# A helical minibinder against a Pseudoalteromonas STAS domain

## The starting interface

The starting design is a helical minibinder of 65 residues that rests its first and third helices against a STAS domain-containing protein from Pseudoalteromonas. All the structures and binding outcomes described here come from computation, not experiment.

Target sequence: MFAAHGKWQINIAPPVIFVNLIGAFNREGVRAFEQQAVTEVSSFPAGSLQRVVINLAQCELATSDSMEALQNYFSAVASRGYQEIDFIGVNALSRQLLTRLWQDQPVKVLFYLDADAYLIQHPHYRDAAPWLRVSTNQ

Starting binder: PPPISDKFFRAFVAALVASNDGREPSPEFRALIARAQDPDLTDDEKWDLLDRLLEAYERDRRRNQ

In silico complex, binder last:
């Protein structure tokens, strides 16, 4: 049993959930993040949240332990009936893996290079989460 | 060790191969990919192979400047 590793920010602007994952997660860290995400989502009516935006630009997939934990989280996301999952800042390996994991699911998966690319397509979400503006810093 | 789905294992192995596309993979990486094709792998062996494959992948990526 180890202390939870990894950091996150969750911001909800229905119908969208914005998630920023930071650092190297262990199993306990992903479990803690998922538990908090479930808690925050539970305050909204069933079916009112339809899209998840996940920033992975600062997330490290360092070990099989972190891979297993993320496998479990992504499987749980797929089971919740979201219409779309948007990934921001994934590397080539993560993009290949995520594409293959979702290719047979009834959920749309999109990839954006960074937050600037996301906001070009979705300018009305500029203030939905503080990390969406991070690419405008010096 | 936790169970691992065949879908996840196969997707990860395929992603590692595809991400090395256009690169000359090391003999180590190739040997691990060949081992991953064994239909009789246990869950523990699958997790161990993913760890070793990821390490070899990262080593190969650092060499390709």
């Amino acid at each position: 049993m180890f202390a939870a590793h990894g950091k996150w920010q969750i911001n909800i602007a229905p119908p969208v959930i914005f998630v920023n994952l930071i650092g190297a997660f262990n199993r306990e860290g992903v479990r803690a993040f998922e538990q908090q995400a479930v808690t925050e989502v539970s305050s909204f009516p069933a079916g009112s949240l339809q899209r998840v935006v996940i920033n992975l630009a600062q997330c490290e997939l360092a070990t099989s332990d972190s891979m297993e934990a993320l496998q479990n989280y992504f499987s749980a996301v797929a089971s919740r009936g979201y219409q779309e999952i948007d990934f921001i800042g994934v590397n080539a390996l993560s993009r290949q893996l995520l594409t293959r994991l979702w290719q047979d699911q009834p959920v749309k998966v999109l990839f954006y290079l960074d937050a600037d690319a996301y906001l070009i397509q979705h300018p009305h979400y500029r203030d939905a989460a503080p990390w969406l503006r991070v690419s405008t810093n010096q | 060790p936790p169970p691992i789905s065949d879908k996840f294992f196969r997707a990860f192995v395929a992603a590692l191969v595809a991400s090395n596309d256009g690169r000359e993979p090391s003999p180590e990486f190739r040997a691990l990919i060949a081992r991953a094709q064994d239909p009789d792998l246990t869950d523990d062996e699958k997790w161990d192979l993913l760890d070793r494959l990821l390490e070899a992948y990262e080593r190969d990526r650092r060499r390709n400047q």

Binder helix 1 lies along the target helix bearing L93, Q96, L97, R100 and L101. The binder's F8 and F12 also reach target M67, while A11, A14, A15 and A18 present small side chains to the surface. In binder helix 3, W47 and D51 meet target S64, and Y57 touches target L93. In the N-terminal loop, P2 sits against target E68.

Each trial adds mutations to the best binder so far, called the incumbent. They arrive in groups, so blame or credit for any one is an inference.

## Helix 1 and the far end of helix 3

Trial 1, A14K+A15I+Y57E, sharply reduces predicted binding. In the incumbent, A14 lies against target R100, A15 against target Q96 and L97, and Y57 against target L93. The variant has no reliable pose, so its contacts are unknown. Plausibly, lysine repels the arginine, branched isoleucine crowds the space alanine fills, and glutamate makes a poor partner for leucine.

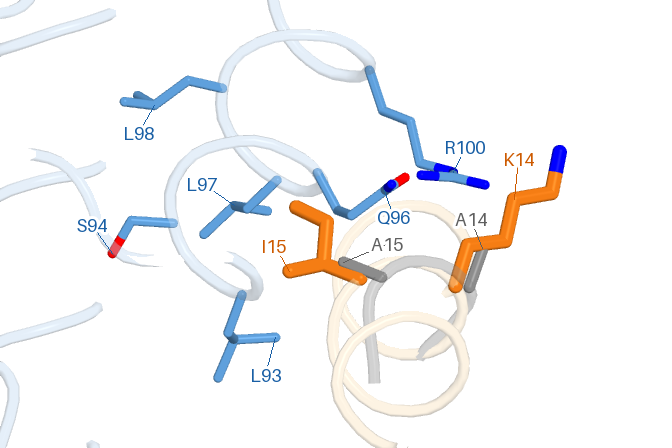
A15I and A14K overlaid on the earlier pose near target Q96, L97 and R100, with old side chains in gray, new ones in orange and target residues in blue. Each close-up shows one of several predicted models, with close polar atoms joined by dashes; only those that persist from model to model count as bonds in the text.

Trial 2 makes K7Q+L54F+Y57A and underperforms badly in silico. K7, early in helix 1, packs against target L101 and hydrogen-bonds to its backbone, while L54 in helix 3 only grazes target A62, M67 and L93. No dependable pose emerges. Glutamine may not reproduce the lysine's bond, and alanine at 57 gives up the ring that covers target L93.

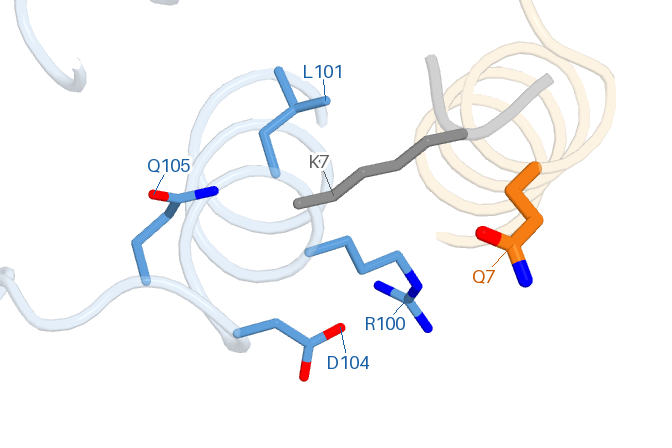
K7Q overlaid on the earlier pose near target L101 and D104.

With K7D+F12L+Y57W in trial 3, predicted binding is again greatly reduced, and the binder cannot be placed with confidence. F12 normally spans target M67, L93 and L97, a hydrophobic patch that the smaller leucine may underfill. Aspartate at 7 cannot donate the hydrogen bond to the target's L101 backbone, and tryptophan changes the shape presented to target L93.

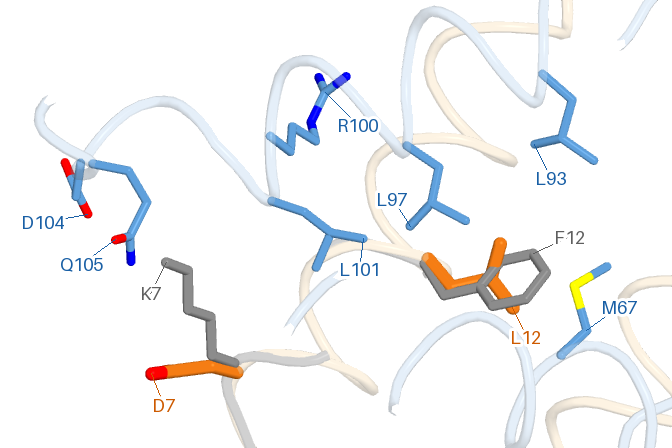
F12L and K7D overlaid on the earlier pose near target M67, L97 and L101.

## The polar rim and the hydrophobic centre

Trial 4, P1S+A14E+D51Q, outperforms the starting design in silico. E14 keeps alanine's contact with target R100 and adds a salt bridge, the likeliest source of the gain. In helix 3, Q51 still packs against target S64 but lacks the aspartate's hydrogen bond. Position 1 makes no stable contact as either proline or serine. This variant becomes the incumbent, and all three mutations carry forward.

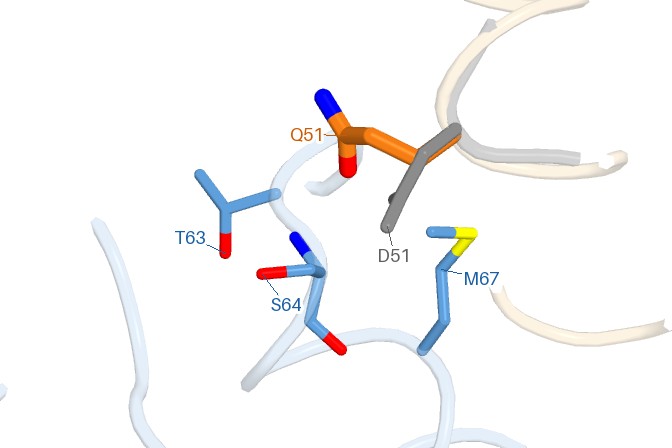
D51Q beside target T63, S64 and M67.

In trial 5, I4L+A15S+Y57W, predicted binding falls far below the new incumbent's, with no trustworthy pose. I4, in the N-terminal loop, only brushes target Q71, so there is little direct contact to lose. Serine at 15 would put a hydroxyl against the nonpolar target L97, and tryptophan again displaces the tyrosine beside target L93.

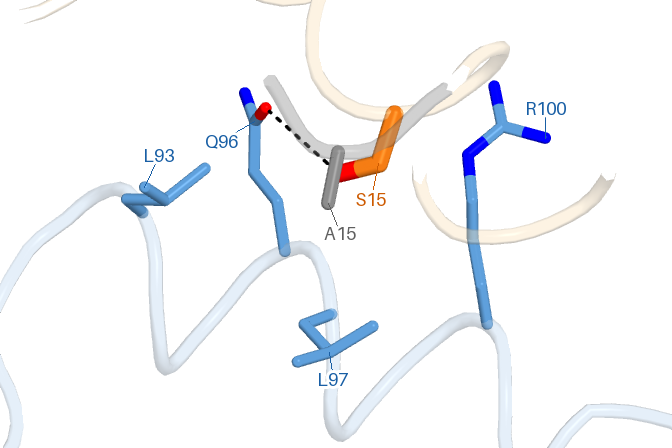
A15S near target Q96 and L97.

A11G+F12Y+L54D, trial 6, underperforms by a wide margin in silico and yields no settled pose. In the incumbent, A11 touches target L101, F12 touches target M67 and L97, and L54 now rests on target M67. Glycine removes a methyl group and tends to loosen helices. The other two mutations would bring a hydroxyl and a charge into oily surroundings, where shedding water is costly.

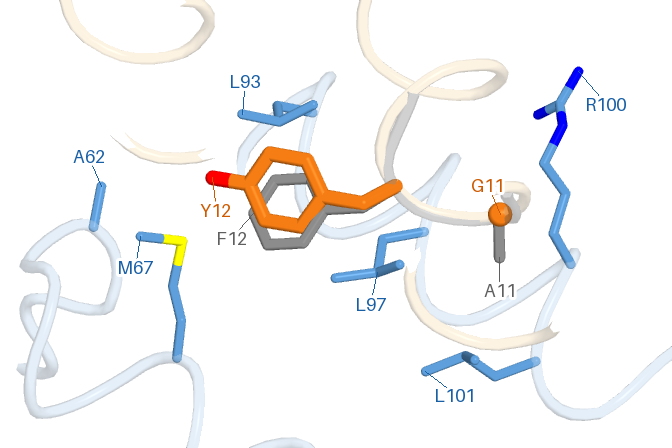
F12Y and A11G overlaid on the earlier pose near target M67, L97 and L101.

Trial 7 tries E14A+S19D+Q51D, and predicted binding is reduced. A14 still touches target R100 but has no salt bridge, while D51 regains the hydrogen bond to target S64. At the end of helix 1, D19 touches target A92 as well as serine's partner, L93. Binder P2 shifts from target E68 to R27, and binder A18 loses target Q96. The result fits a useful salt bridge at 14, though a new charge beside target L93 could also be responsible.

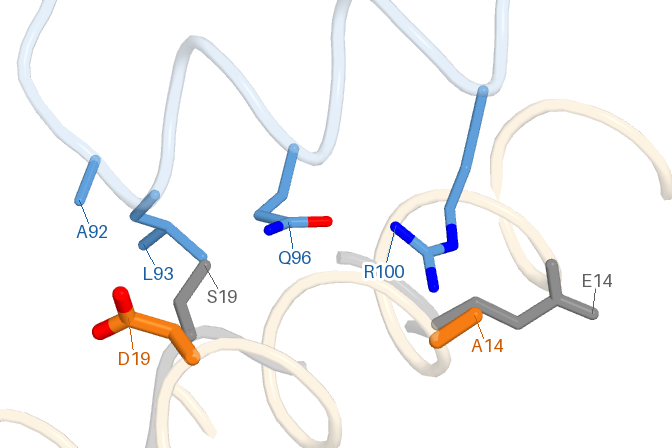
S19D and E14A near target A92, L93 and R100.

## The N-terminal loop and the face of helix 1

For trial 8, I4W+A15L+Q51P, predicted binding is heavily reduced and the pose is unresolved. Tryptophan adds bulk where I4 skims target Q71, and leucine may hold helix 1 away from target Q96 and L97. Proline, which has no backbone NH, probably distorts helix 3 just where Q51 meets target S64.

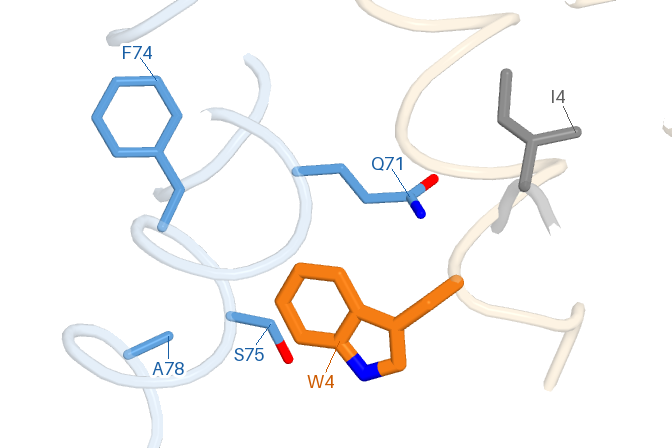
I4W overlaid on the earlier pose near target Q71, F74 and S75.

Trial 9 introduces P2K+A11D+Y57F, which strongly underperforms in silico. K2 trades proline's packing against target E68 for salt bridges with target D65 and E68. However, D11 touches target R100 in place of L101, and F57 makes no stable contact. Binder K7 loses both its hydrogen bond and its packing with target L101, and E14 stops packing against target R100. The new charge pairs apparently cannot make up for the disturbance along helix 1 and the lost contact at 57.

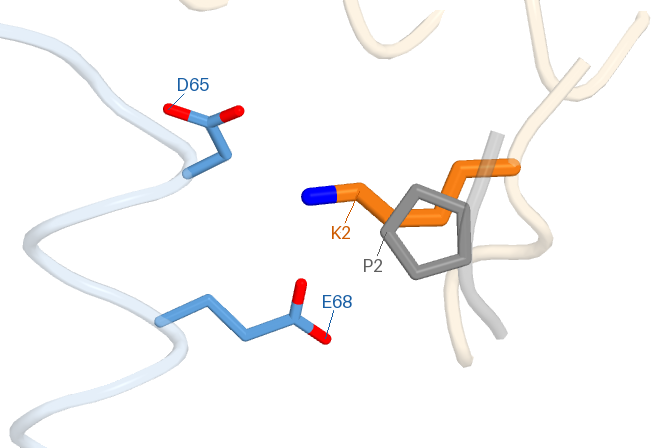
P2K beside target D65 and E68.

Predicted binding is much reduced in trial 10, A11L+E14A+S19G, which has no credible pose. All three mutations lie in helix 1. Leucine may be too large where A11 meets target L101, alanine forfeits the salt bridge to target R100, and glycine removes the side chain touching target L93. Since the starting design docks with A14, that mutation alone is unlikely to explain the lost pose.

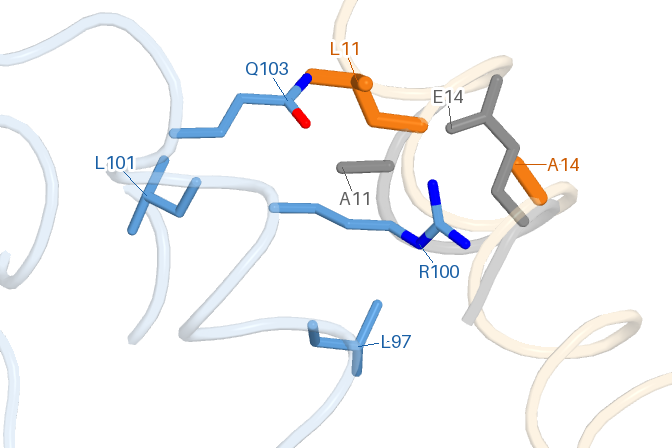
A11L and E14A near target L97, R100 and L101.

Trial 11, P3G+A15F+L16W, trails the incumbent by a long way in silico, and its placement is uncertain. P3 forms a backbone hydrogen bond to target Q71, and glycine would make this loop more flexible. A15 and L16 sit against target Q96, L97 and L93, where two large rings may prevent the helices from closing together.

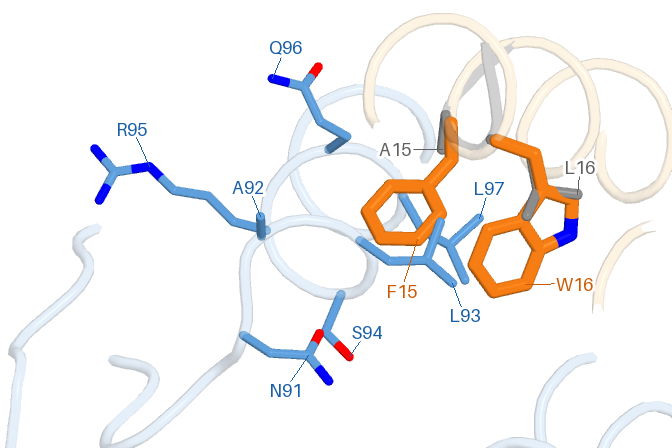
A15F and L16W overlaid on the earlier pose near target L93, Q96 and L97.

Trial 12 combines P3E+I4L+L54A, and predicted binding is steeply reduced. There is no dependable pose to inspect. Replacing P3 may relax the loop that bonds to target Q71, I4L alters only a glancing contact, and alanine at 54 is probably too short to keep leucine's hold on target M67.

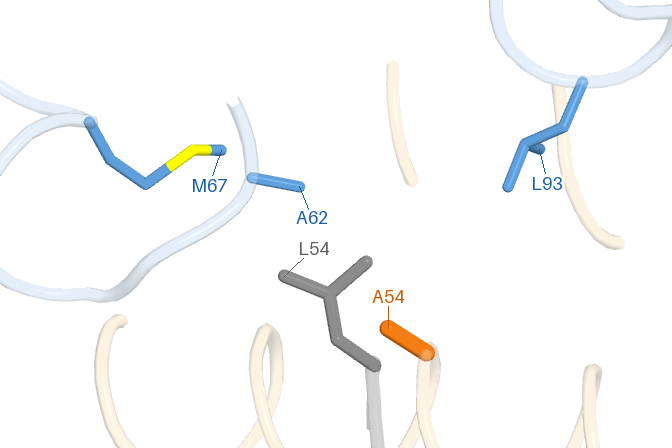
L54A near target A62, M67 and L93.

P3Y+K7N+E14Y, in trial 13, also underperforms severely in silico, without a reliable pose. In the incumbent, K7 forms a salt bridge with target D104 alongside its contacts with target L101, and E14 pairs with target R100. Neutral replacements can make neither salt bridge, and the loop near target Q71 again loses a stiffening proline.

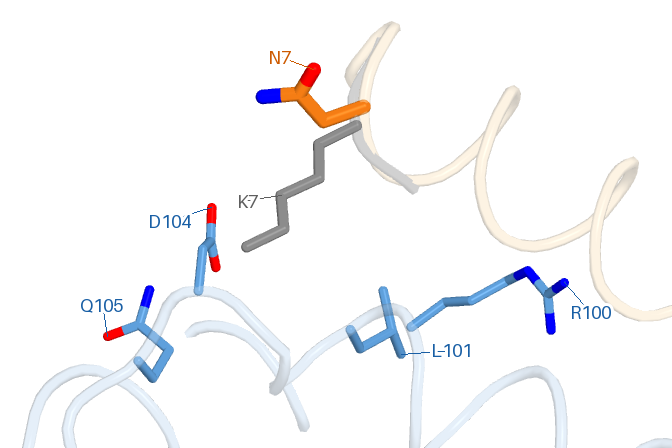
K7N overlaid on the earlier pose near target L101 and D104.

## Around target M67 and L93

Trial 14, F12W+L50Q+Y57E, greatly reduces predicted binding and leaves the pose undetermined. Tryptophan may not fit where F12 meets target M67 and L97. In helix 3, L50 packs against target M67 and Y57 against target L93, so glutamine and glutamate would make both hydrophobic contacts more polar.

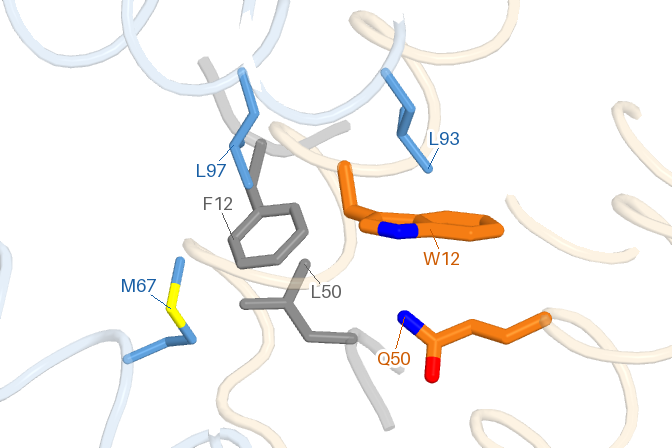
F12W and L50Q near target M67, L93 and L97.

With P2A+L16M+L50G, trial 15 underperforms markedly in silico, and no firm pose is found. Alanine trims the residue touching target E68, and methionine offers target L93 a more flexible partner than L16. Glycine at 50 is the strongest suspect, because it removes a contact with target M67 and may destabilize helix 3.

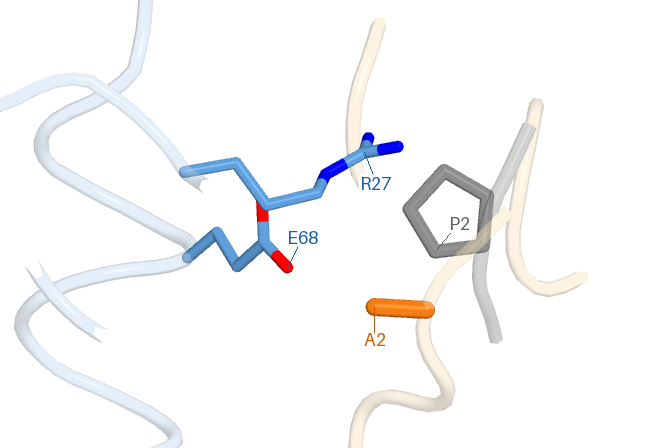
P2A near target R27 and E68.

Trial 16 makes A15G+L16K+L50M, and predicted binding is far lower, again without a usable pose. Glycine strips away the methyl group facing target Q96 and L97, and lysine brings a charge to target L93. Methionine at 50 remains hydrophobic and might still suit target M67, but its effect cannot be separated from theirs.

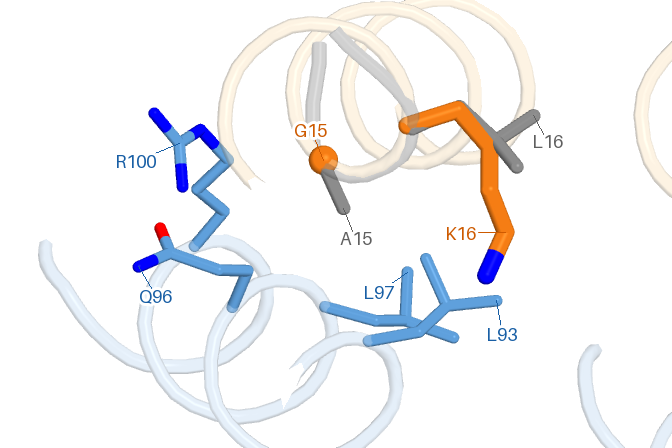
A15G and L16K overlaid on the earlier pose near target L93, Q96 and L97.

In trial 17, P3K+A15L+L54Y, predicted binding is drastically reduced and the binder has no convincing placement. Lysine replaces the proline that bonds to target Q71, and tyrosine enlarges the side chain against target M67. Position 15 has now appeared as isoleucine, serine, leucine, phenylalanine and glycine, each time with a large predicted loss, suggesting a space beside target L97 that specifically suits alanine.

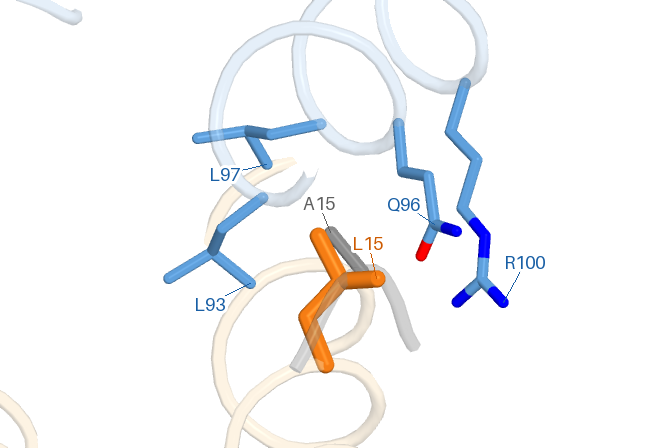
A15L near target Q96 and L97.

Trial 18, P2A+R30Q+L54Y, outperforms the incumbent in silico. Where L54 packs only against target M67, Y54 reaches target L61, M67 and L93 and hydrogen-bonds to the backbone of L61, in a target loop. Binder F12 also regains target L93. A2 keeps the contact with target E68, and position 30, in helix 2, has no stable target contact before or after.

The tyrosine is the likeliest contributor, since its ring can cover hydrophobic side chains while its hydroxyl finds a polar partner. Its presence in trial 17 suggests that P3K or A15L causes the loss there. All three mutations are kept.

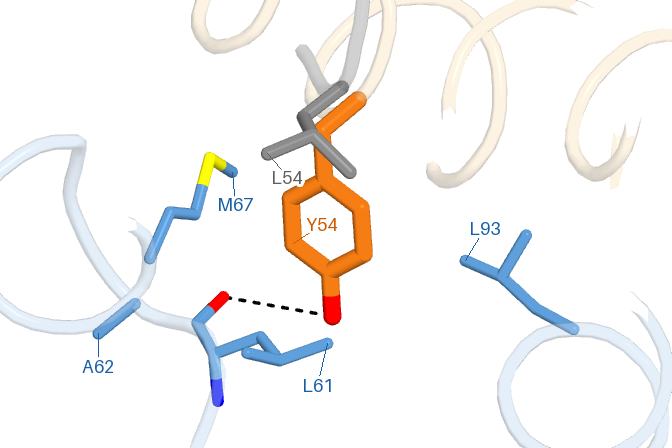
L54Y among target L61, A62, M67 and L93.

## The whole interface

The best design overall comes from trial 18 and carries P1S+P2A+A14E+R30Q+D51Q+L54Y. It far outperforms the starting design in silico, with a confidently predicted interface. In this model Q51 hydrogen-bonds to target S64, including its backbone, and the backbones of binder P3 and S5 bond to target Q71.

Final binder: SAPISDKFFRAFVEALVASNDGREPSPEFQALIARAQDPDLTDDEKWDLLQRLYEAYERDRRRNQ

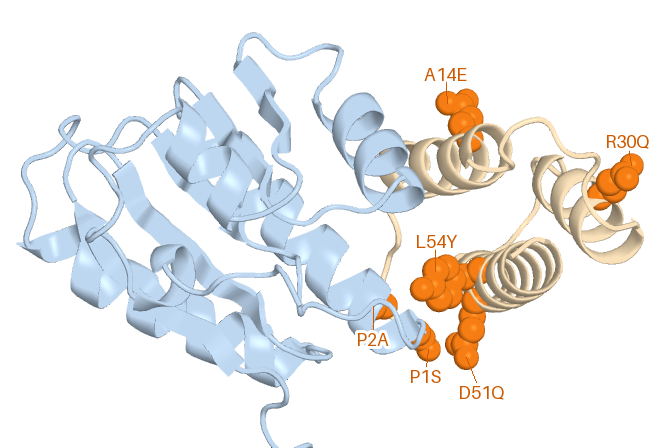
The final complex, with the target in pale blue, the binder in pale orange and side chains that differ from the start as orange spheres.

## What this target wants

The predictions favor a closely fitted hydrophobic centre over target M67, L93, L97 and L101. The binder supplies it with phenylalanines at 8 and 12, leucines at 16 and 50, tryptophan at 47 and tyrosines at 54 and 57, with Y54 also bonding to the target's L61 backbone. Alanines at 11 and 15 appear to let helix 1 lie close.

At the rim, the predictions favor glutamate at 14 opposite target R100, lysine at 7 near target L101 and D104, a hydrogen-bonding residue at 51 for target S64, and proline at 3 beside target Q71.

They disfavor variants that resize the alanines at 11 and 15, replace F12 or Y57, bring charge into the hydrophobic centre, or put glycine or proline into the contacting helices. Because no mutation is tested alone, these preferences are inferred from combinations.